The target is a DUF4332 domain-containing protein.

Target sequence: MTYPLSQIDGLGPLAAAKLKAQGIRTTETLLERAGTYKGRKELATTTGLCEKQILVWANIADCMRIKGMGRARAELIRAAGVATVREFALRNPTRLAQAMAEANAKRKLVRVLPSEKSVGQLIERAKKLPLKISY

Starting minibinder sequence: SEEEVRERIERLKEHVNDGDAEMISIVAHYEGDVLLEEVKRGNYSPELKEEILNLLREALRKIEGDFAKDSLRRTIRELE

Predicted complex (target, then binder):
Amino acid sequence: MTYPLSQIDGLGPLAAAKLKAQGIRTTETLLERAGTYKGRKELATTTGLCEKQILVWANIADCMRIKGMGRARAELIRAAGVATVREFALRNPTRLAQAMAEANAKRKLVRVLPSEKSVGQLIERAKKLPLKISY
Amino acid sequence: SEEEVRERIERLKEHVNDGDAEMISIVAHYEGDVLLEEVKRGNYSPELKEEILNLLREALRKIEGDFAKDSLRRTIRELE
Repeated sequence: MTYPLSQIDGLGPLAAAKLKAQGIRTTETLLERAGTYKGRKELATTTGLCEKQILVWANIADCMRIKGMGRARAELIRAAGVATVREFALRNPTRLAQAMAEANAKRKLVRVLPSEKSVGQLIERAKKLPLKISY
Repeated sequence: SEEEVRERIERLKEHVNDGDAEMISIVAHYEGDVLLEEVKRGNYSPELKEEILNLLREALRKIEGDFAKDSLRRTIRELE
């Protein structure tokens, strides 16, 4: 799934403008350009954005590729401590659903929590995604 | 290629030495997964394998969170 940059949590208007100036307007293009070490170094140089922050946004974009994920669930999973698709694919659905419920109790990120079964389905879809980020 | 592996090792070393706990965890888990796949295929140098393993052991001492530690520990055990 492809989304505008505004759907990436923590990517503000100034960062978006800098990325757009480099031809990056979507989560798909961000992942293509920032998925490699060299790409992130080049983007950091041309945009003045922090390389670590570019990697965080690339990992959020990567997670949003998961069918049924979307912005809200990606924010919730990240609030539950999941930094990468690789980590998400290895999480236990029961324990992760509990961590997501705890995070949502504190931050109110979603009105309706995904069920444990829905979390499990997202995890299985994540396992099938081709690797897009290297370090 | 062997050059690409050497570049990855150098970057892993830089993160382990200078990175924050989150970055160390992300990069160490990635490199551990790559090495595990290479070992399973019989496509590895014993010297490069041991060098990466030592960096993963150092990373384990620096990362935070029970899940991240348990996950990296399992990868290390599989490689040993």

Every structure and every change in binding described here is computed, not measured.

## H15Y and M23I

Is a colleague right to expect the H15Y/M23I mutant to bind more poorly than the starting design? No, it is predicted to bind more strongly, and becomes the parent sequence.

H15, in the binder's first helix, has no stable partner. Tyrosine there lies against target Y37, E51, K52 and L55 and hydrogen bonds to E51. In the second helix, I23 keeps methionine's contacts with target K52 and L55. Binder E14 also engages target Y37 and K41, while D20 loses its salt bridge to target K52 and H29 eases away from target R86. The larger aromatic ring plausibly drives the gain, though neither swap is tested alone.

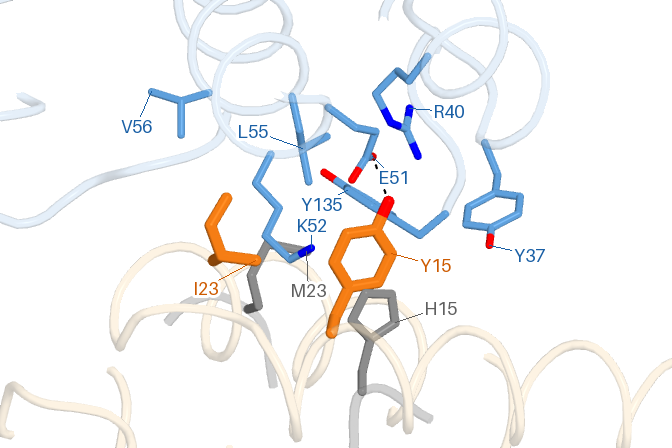
H15Y and M23I near target Y37, E51, K52 and L55, with old side chains gray, new ones orange and target residues blue. Throughout, dashed lines are the polar contacts of just the one model drawn; the text follows the consensus of the predictions, so the two can differ.

## Y15Q and V27A

How do Y15Q and V27A alter recognition of the target? Predicted recognition worsens sharply, and the parent sequence stays.

The model cannot place this mutant reliably, so we reason from the old contacts. Glutamine can hydrogen bond but lacks the broad ring of Y15, and alanine shortens the side chain that meets target Y135. Both probably remove useful packing.

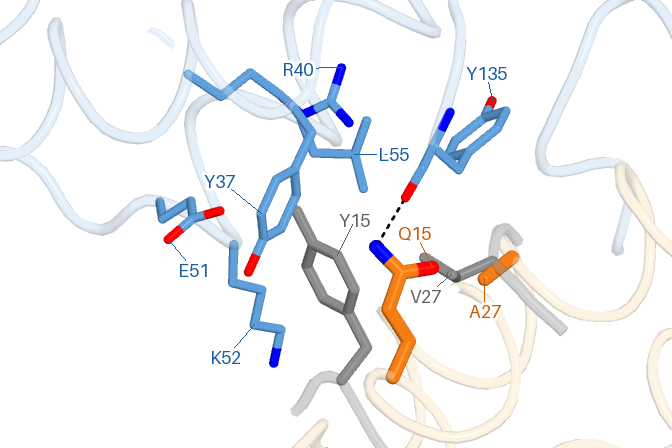
Y15Q and V27A with target Y37, E51, K52, L55 and Y135.

## Y30F and D33G

Is the Y30F/D33G mutant predicted to improve on the parent sequence? No, it is a step backward.

In the second helix, Y30 rests against target L131, S134 and Y135, whereas phenylalanine meets R86 and Y135. Glycine gives up the salt bridge from D33 to target R86 and may loosen the helix. Binder E14 also loses its bridge to target K41. New contacts, including binder D70 with target R95, apparently do not compensate.

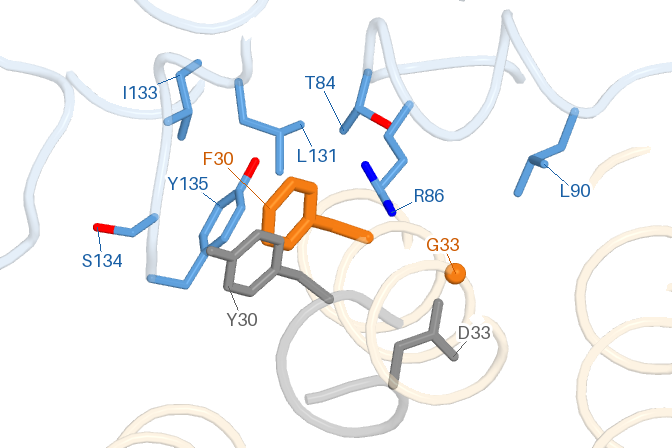
Y30F and D33G with target R86, L90, L131, S134 and Y135.

## E14F and Y30R

Do E14F and Y30R confer better recognition? No, predicted recognition worsens, so neither is kept.

Phenylalanine at 14 lies against target Y37 and K52, but cannot reproduce glutamate's hydrogen bond to Y37 or salt bridge to K41. R30 stays against target Y135 and hydrogen bonds to the backbone of I133, leaving L131 and S134. Losing an acid beside target lysines is a plausible cost, though the swaps are not separated.

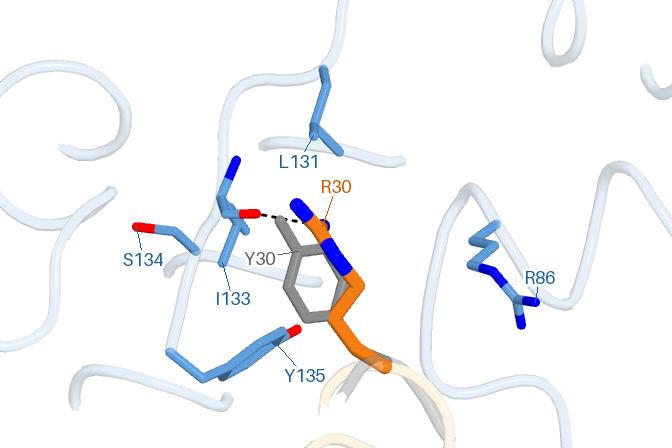
Y30R with target R86, L131, I133, S134 and Y135.

## I26L and Y30F

Do I26L and Y30F hurt binding? Yes, the predicted loss is large, and both are discarded.

No dependable bound structure emerges. In the parent sequence, I26 fits against target A83, T84 and Y135. Leucine is just as greasy but branches farther from the backbone, so shape may matter here. Y30F also removes a hydroxyl from the neighboring ring and could share the blame.

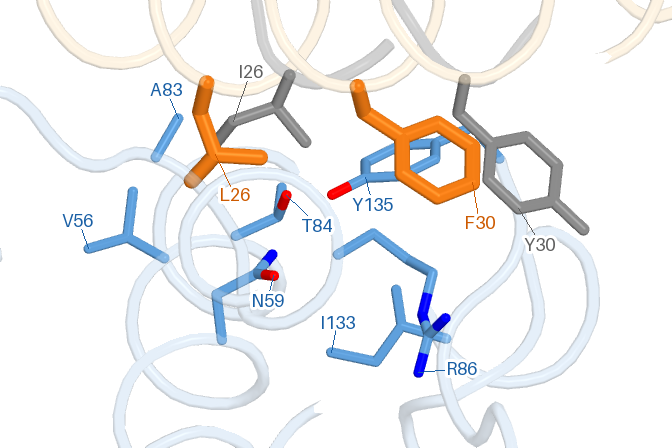
I26L and Y30F with target A83, T84, R86, I133 and Y135.

## R11L and G19D

Would you agree with a colleague that the R11L/G19D mutant binds more poorly? The prediction agrees, by a wide margin, and the parent sequence stands.

R11, in the first helix, lies along target Y37 and Y135 and hydrogen bonds to the backbone of Y135. Leucine cannot make that bond. G19 only grazes target K52, and although aspartate might attract the lysine, it could strain the binder's loop. With the mutant's placement uncertain, these remain inferences.

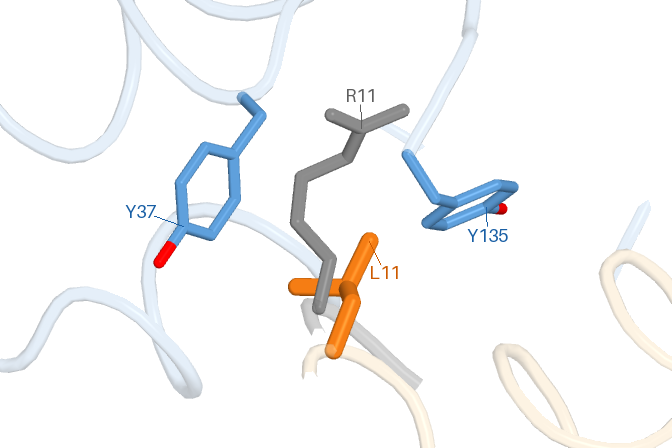
R11L with target Y37 and Y135.

## Y30R and F67A

What do Y30R and F67A do to recognition? It is predicted to become much worse, so we keep the parent sequence.

F67, in the fourth helix, covers target E87, L90 and R91, a surface alanine is too small to span. Y30R meanwhile removes the ring beside target Y135. The model finds no convincing arrangement, but Y30R fares less badly alongside E14F, which casts suspicion on F67A.

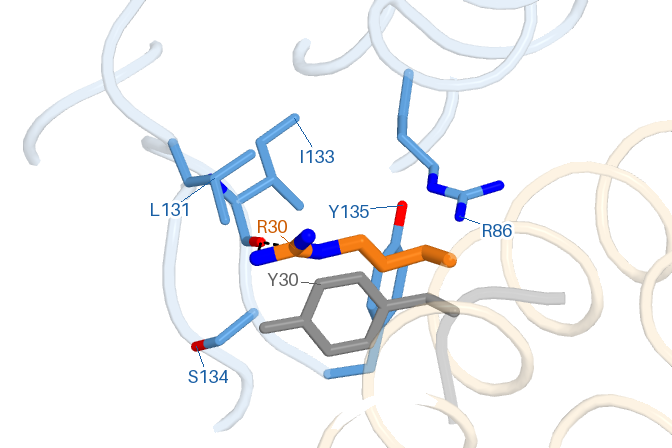
Y30R with target R86, L131, I133, S134 and Y135.

## R11Y and F67Y

Should we expect the R11Y/F67Y mutant to be an improvement? No, it is computed to be a long step backward and is set aside.

Its position on the target is unresolved. Tyrosine at 11 offers a ring to target Y37 and Y135, but may not reach the backbone as arginine does. At 67 it brings a polar hydroxyl toward a patch containing target L90. Either could be costly.

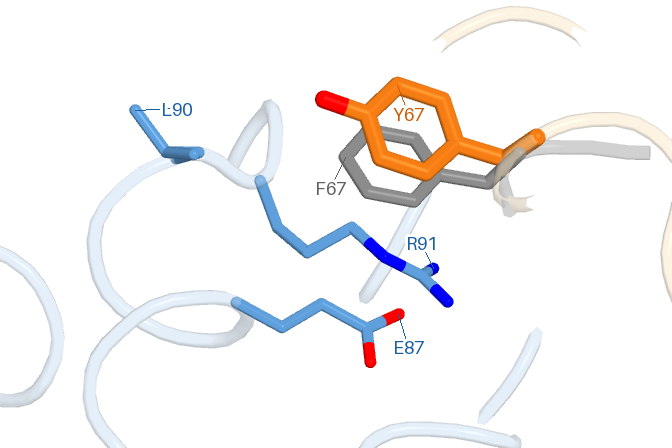
F67Y laid onto the parent sequence's pose, with target E87, L90 and R91.

## D18E and H29W

Do D18E and H29W confer improved recognition? Yes, predicted recognition improves, and this mutant becomes the parent sequence.

At the end of the first helix, E18 preserves aspartate's salt bridge to target K52, though not its packing. H29 only brushes target R86, whereas tryptophan spreads across R86, E87 and L90. Charged side chains have hydrocarbon stems that a large ring can cover, so W29 is the likelier contributor. Binder Y15 also shifts from target E51 and L55 toward Y135, and now hydrogen bonds to R40.

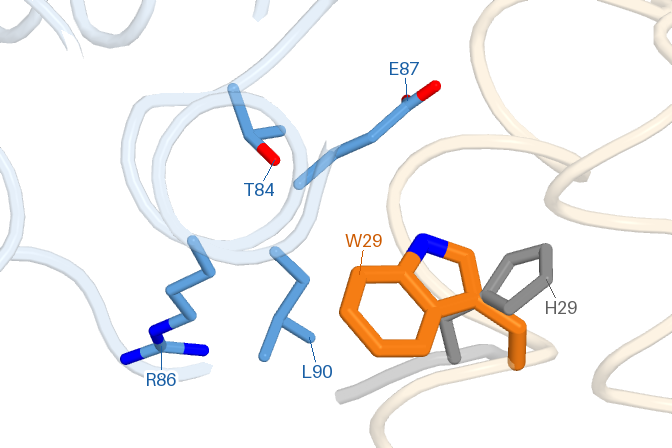
H29W with target T84, R86, E87 and L90.

## R11I and Y15R

Is binding harmed by R11I and Y15R? Yes, severely in the prediction, and the parent sequence is retained.

Isoleucine cannot supply R11's hydrogen bond to the backbone of target Y135. Arginine at 15 replaces a well-seated ring with a positive charge near target R40 and K52. Lost packing and repulsion are reasonable guesses, but the model gives no trustworthy complex in which to check them.

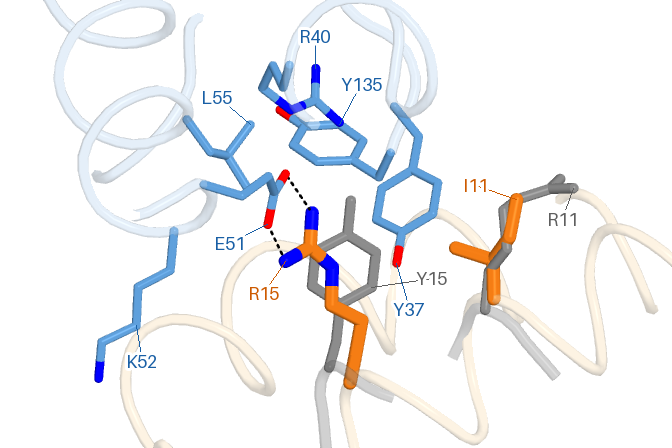
Y15R and R11I with target Y37, R40, K52 and Y135.

## R11M and F67K

A colleague expects the R11M/F67K mutant to bind more poorly; do you? The prediction is indeed far poorer, and neither swap survives.

Methionine is long and flexible like R11, yet lacks its hydrogen-bond donors. Lysine at 67 might pair with target E87, but it removes the ring over L90 and brings positive charge near R91. Again no reliable binding geometry appears, and we cannot apportion the loss.

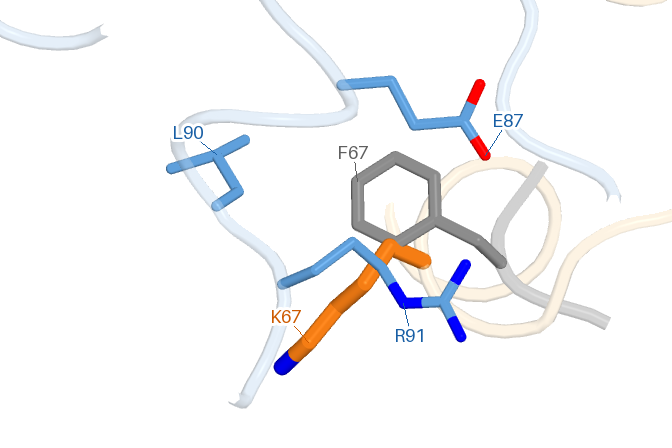
F67K with target E87, L90 and R91.

## E14D and F67Y

How does recognition respond to E14D and F67Y? It is predicted to worsen greatly, leaving the parent sequence in place.

Aspartate keeps E14's salt bridges to target K41 and K52, but the shorter side chain loses both the packing and the hydrogen bond with Y37. Y67 still meets target E87 and R91 but loses L90. Binder Y15 moves from target Y135 back toward E51 and L55. Conserving charge and aromatic character, it seems, is not enough.

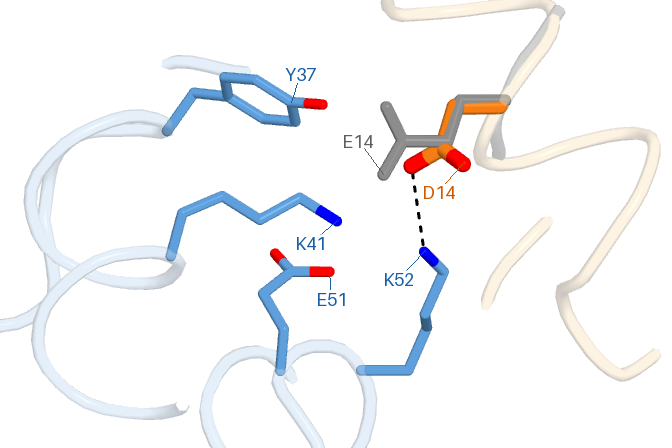
E14D with target Y37, K41, E51 and K52.

## V27R and W29D

Is the V27R/W29D mutant predicted to outdo the parent sequence? No, it falls far behind.

V27 sits against target Y135, where a long, charged arginine may fit badly. Aspartate at 29 could attract target R86, but surrenders tryptophan's broad surface and approaches the acidic E87. These explanations are tentative, since the model cannot settle on a binding mode.

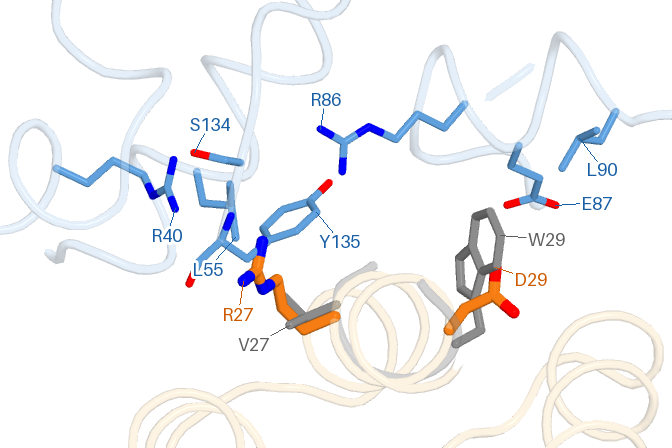
V27R and W29D laid onto the parent sequence's pose, with target R86, E87, L90 and Y135.

## E14I and W29Y

Do E14I and W29Y bring better recognition? No, it is predicted to be far worse, and both are dropped.

Isoleucine scarcely reaches target Y37 and forfeits E14's hydrogen bond and salt bridges. Tyrosine at 29 keeps target E87 and L90 but loses R86. Binder Y15 again leaves target Y135 for E51 and L55. Both swapped sites lose contacts, so both may contribute.

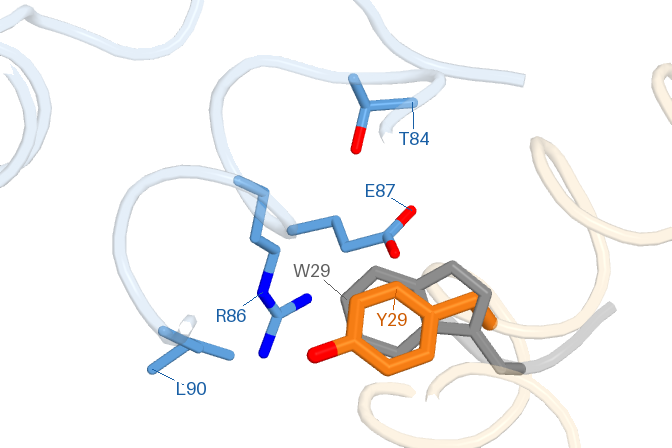
W29Y with target T84, R86, E87 and L90.

## Y30R and G65S

Do Y30R and G65S hurt binding? No, they are predicted to help, and this mutant is the new parent sequence.

R30 lies against target R86 and Y135, as Y30 now does, while placing its charge near that of R86. Serine at 65, in a loop where glycine has no lasting contact, just skims target E87. These contacts do not explain the gain. Still, the earlier Y30R mutants have different partner swaps and lack W29, so their losses cannot rule out arginine here.

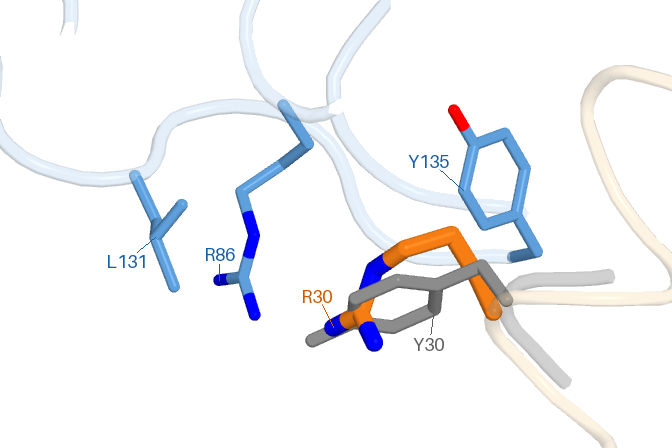
Y30R with target R86, L131 and Y135.

## S1G and R73E

Is a colleague correct that the S1G/R73E mutant binds more poorly? No, predicted binding is comparable, and the parent sequence is unchanged.

Neither the binder's first residue nor position 73, in the fourth helix, holds a steady target contact before or after. That probably explains why even a charge reversal makes little difference.

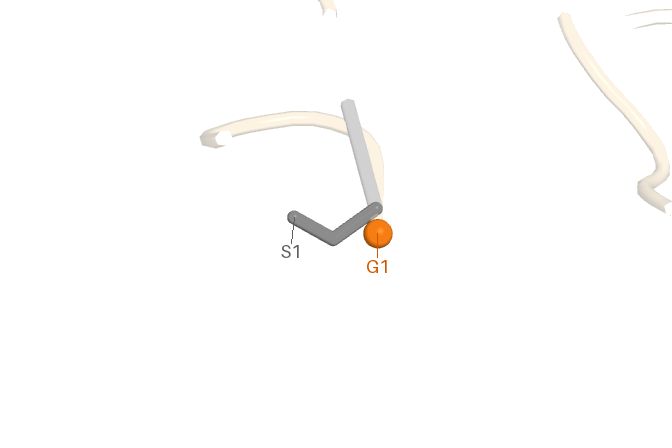
S1G, with no target residue close enough to be drawn.

## E31L and R73E

How do E31L and R73E change recognition? Predicted recognition deteriorates sharply, so neither is adopted.

E31, in the second helix, leans on target Y135, and leucine loses that contact. Binder Y15 also leaves target Y135 for E51 and L55, and E14 loses its salt bridge to target K52. Position 73 remains out of contact. Because R73E is tolerated alongside S1G, E31L is the likely cause.

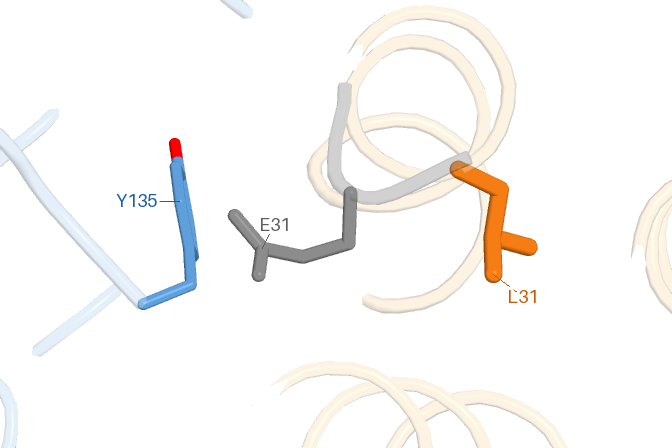
E31L with target Y135.

## What the target asks of a binder

The best design carries H15Y, D18E, M23I, H29W, Y30R and G65S. It is predicted to bind far better than the start, with a confidently modelled interface.

Final sequence: SEEEVRERIERLKEYVNEGDAEIISIVAWREGDVLLEEVKRGNYSPELKEEILNLLREALRKIESDFAKDSLRRTIRELE

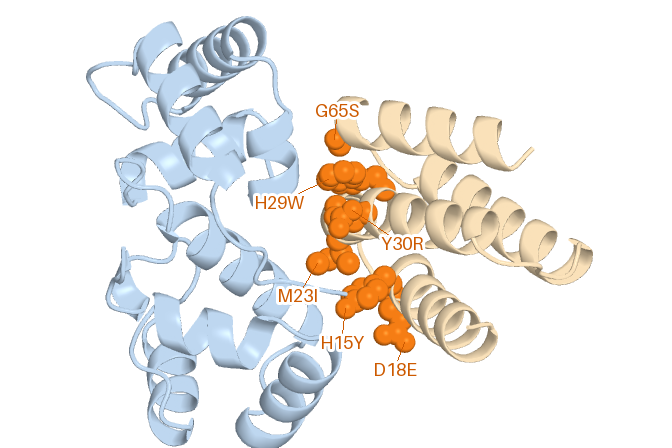
The final complex, with the target pale blue, the binder pale orange and side chains that differ from the start as orange spheres.

The predictions favor a binder that surrounds the target's terminal Y135, here with R11, Y15, I26, V27, R30 and E31. Position 11 seems to need arginine's reach and backbone hydrogen bond, and position 15 a tyrosine that also meets target Y37, R40 and K52. Branched hydrophobic residues suit 23, 26 and 27, while 31 favors glutamate over leucine. Position 30 accepts tyrosine or, in the final setting, arginine.

They also favor acids facing the target's basic residues: binder E14 toward K41 and K52, E18 toward K52, and E22 toward R78. At 14, glutamate's length adds contact with target Y37. Around target E87 and L90, the preference is for large rings, tryptophan at 29 and phenylalanine at 67.

The changes to avoid are shrinking those rings, placing charges at the binder's hydrophobic contacts, and removing R11's hydrogen bond or E14's charge. Even conservative swaps such as I26L, E14D and F67Y appear only in mutants predicted to be much worse. Since every swap comes paired with another, each preference for a single position remains an inference.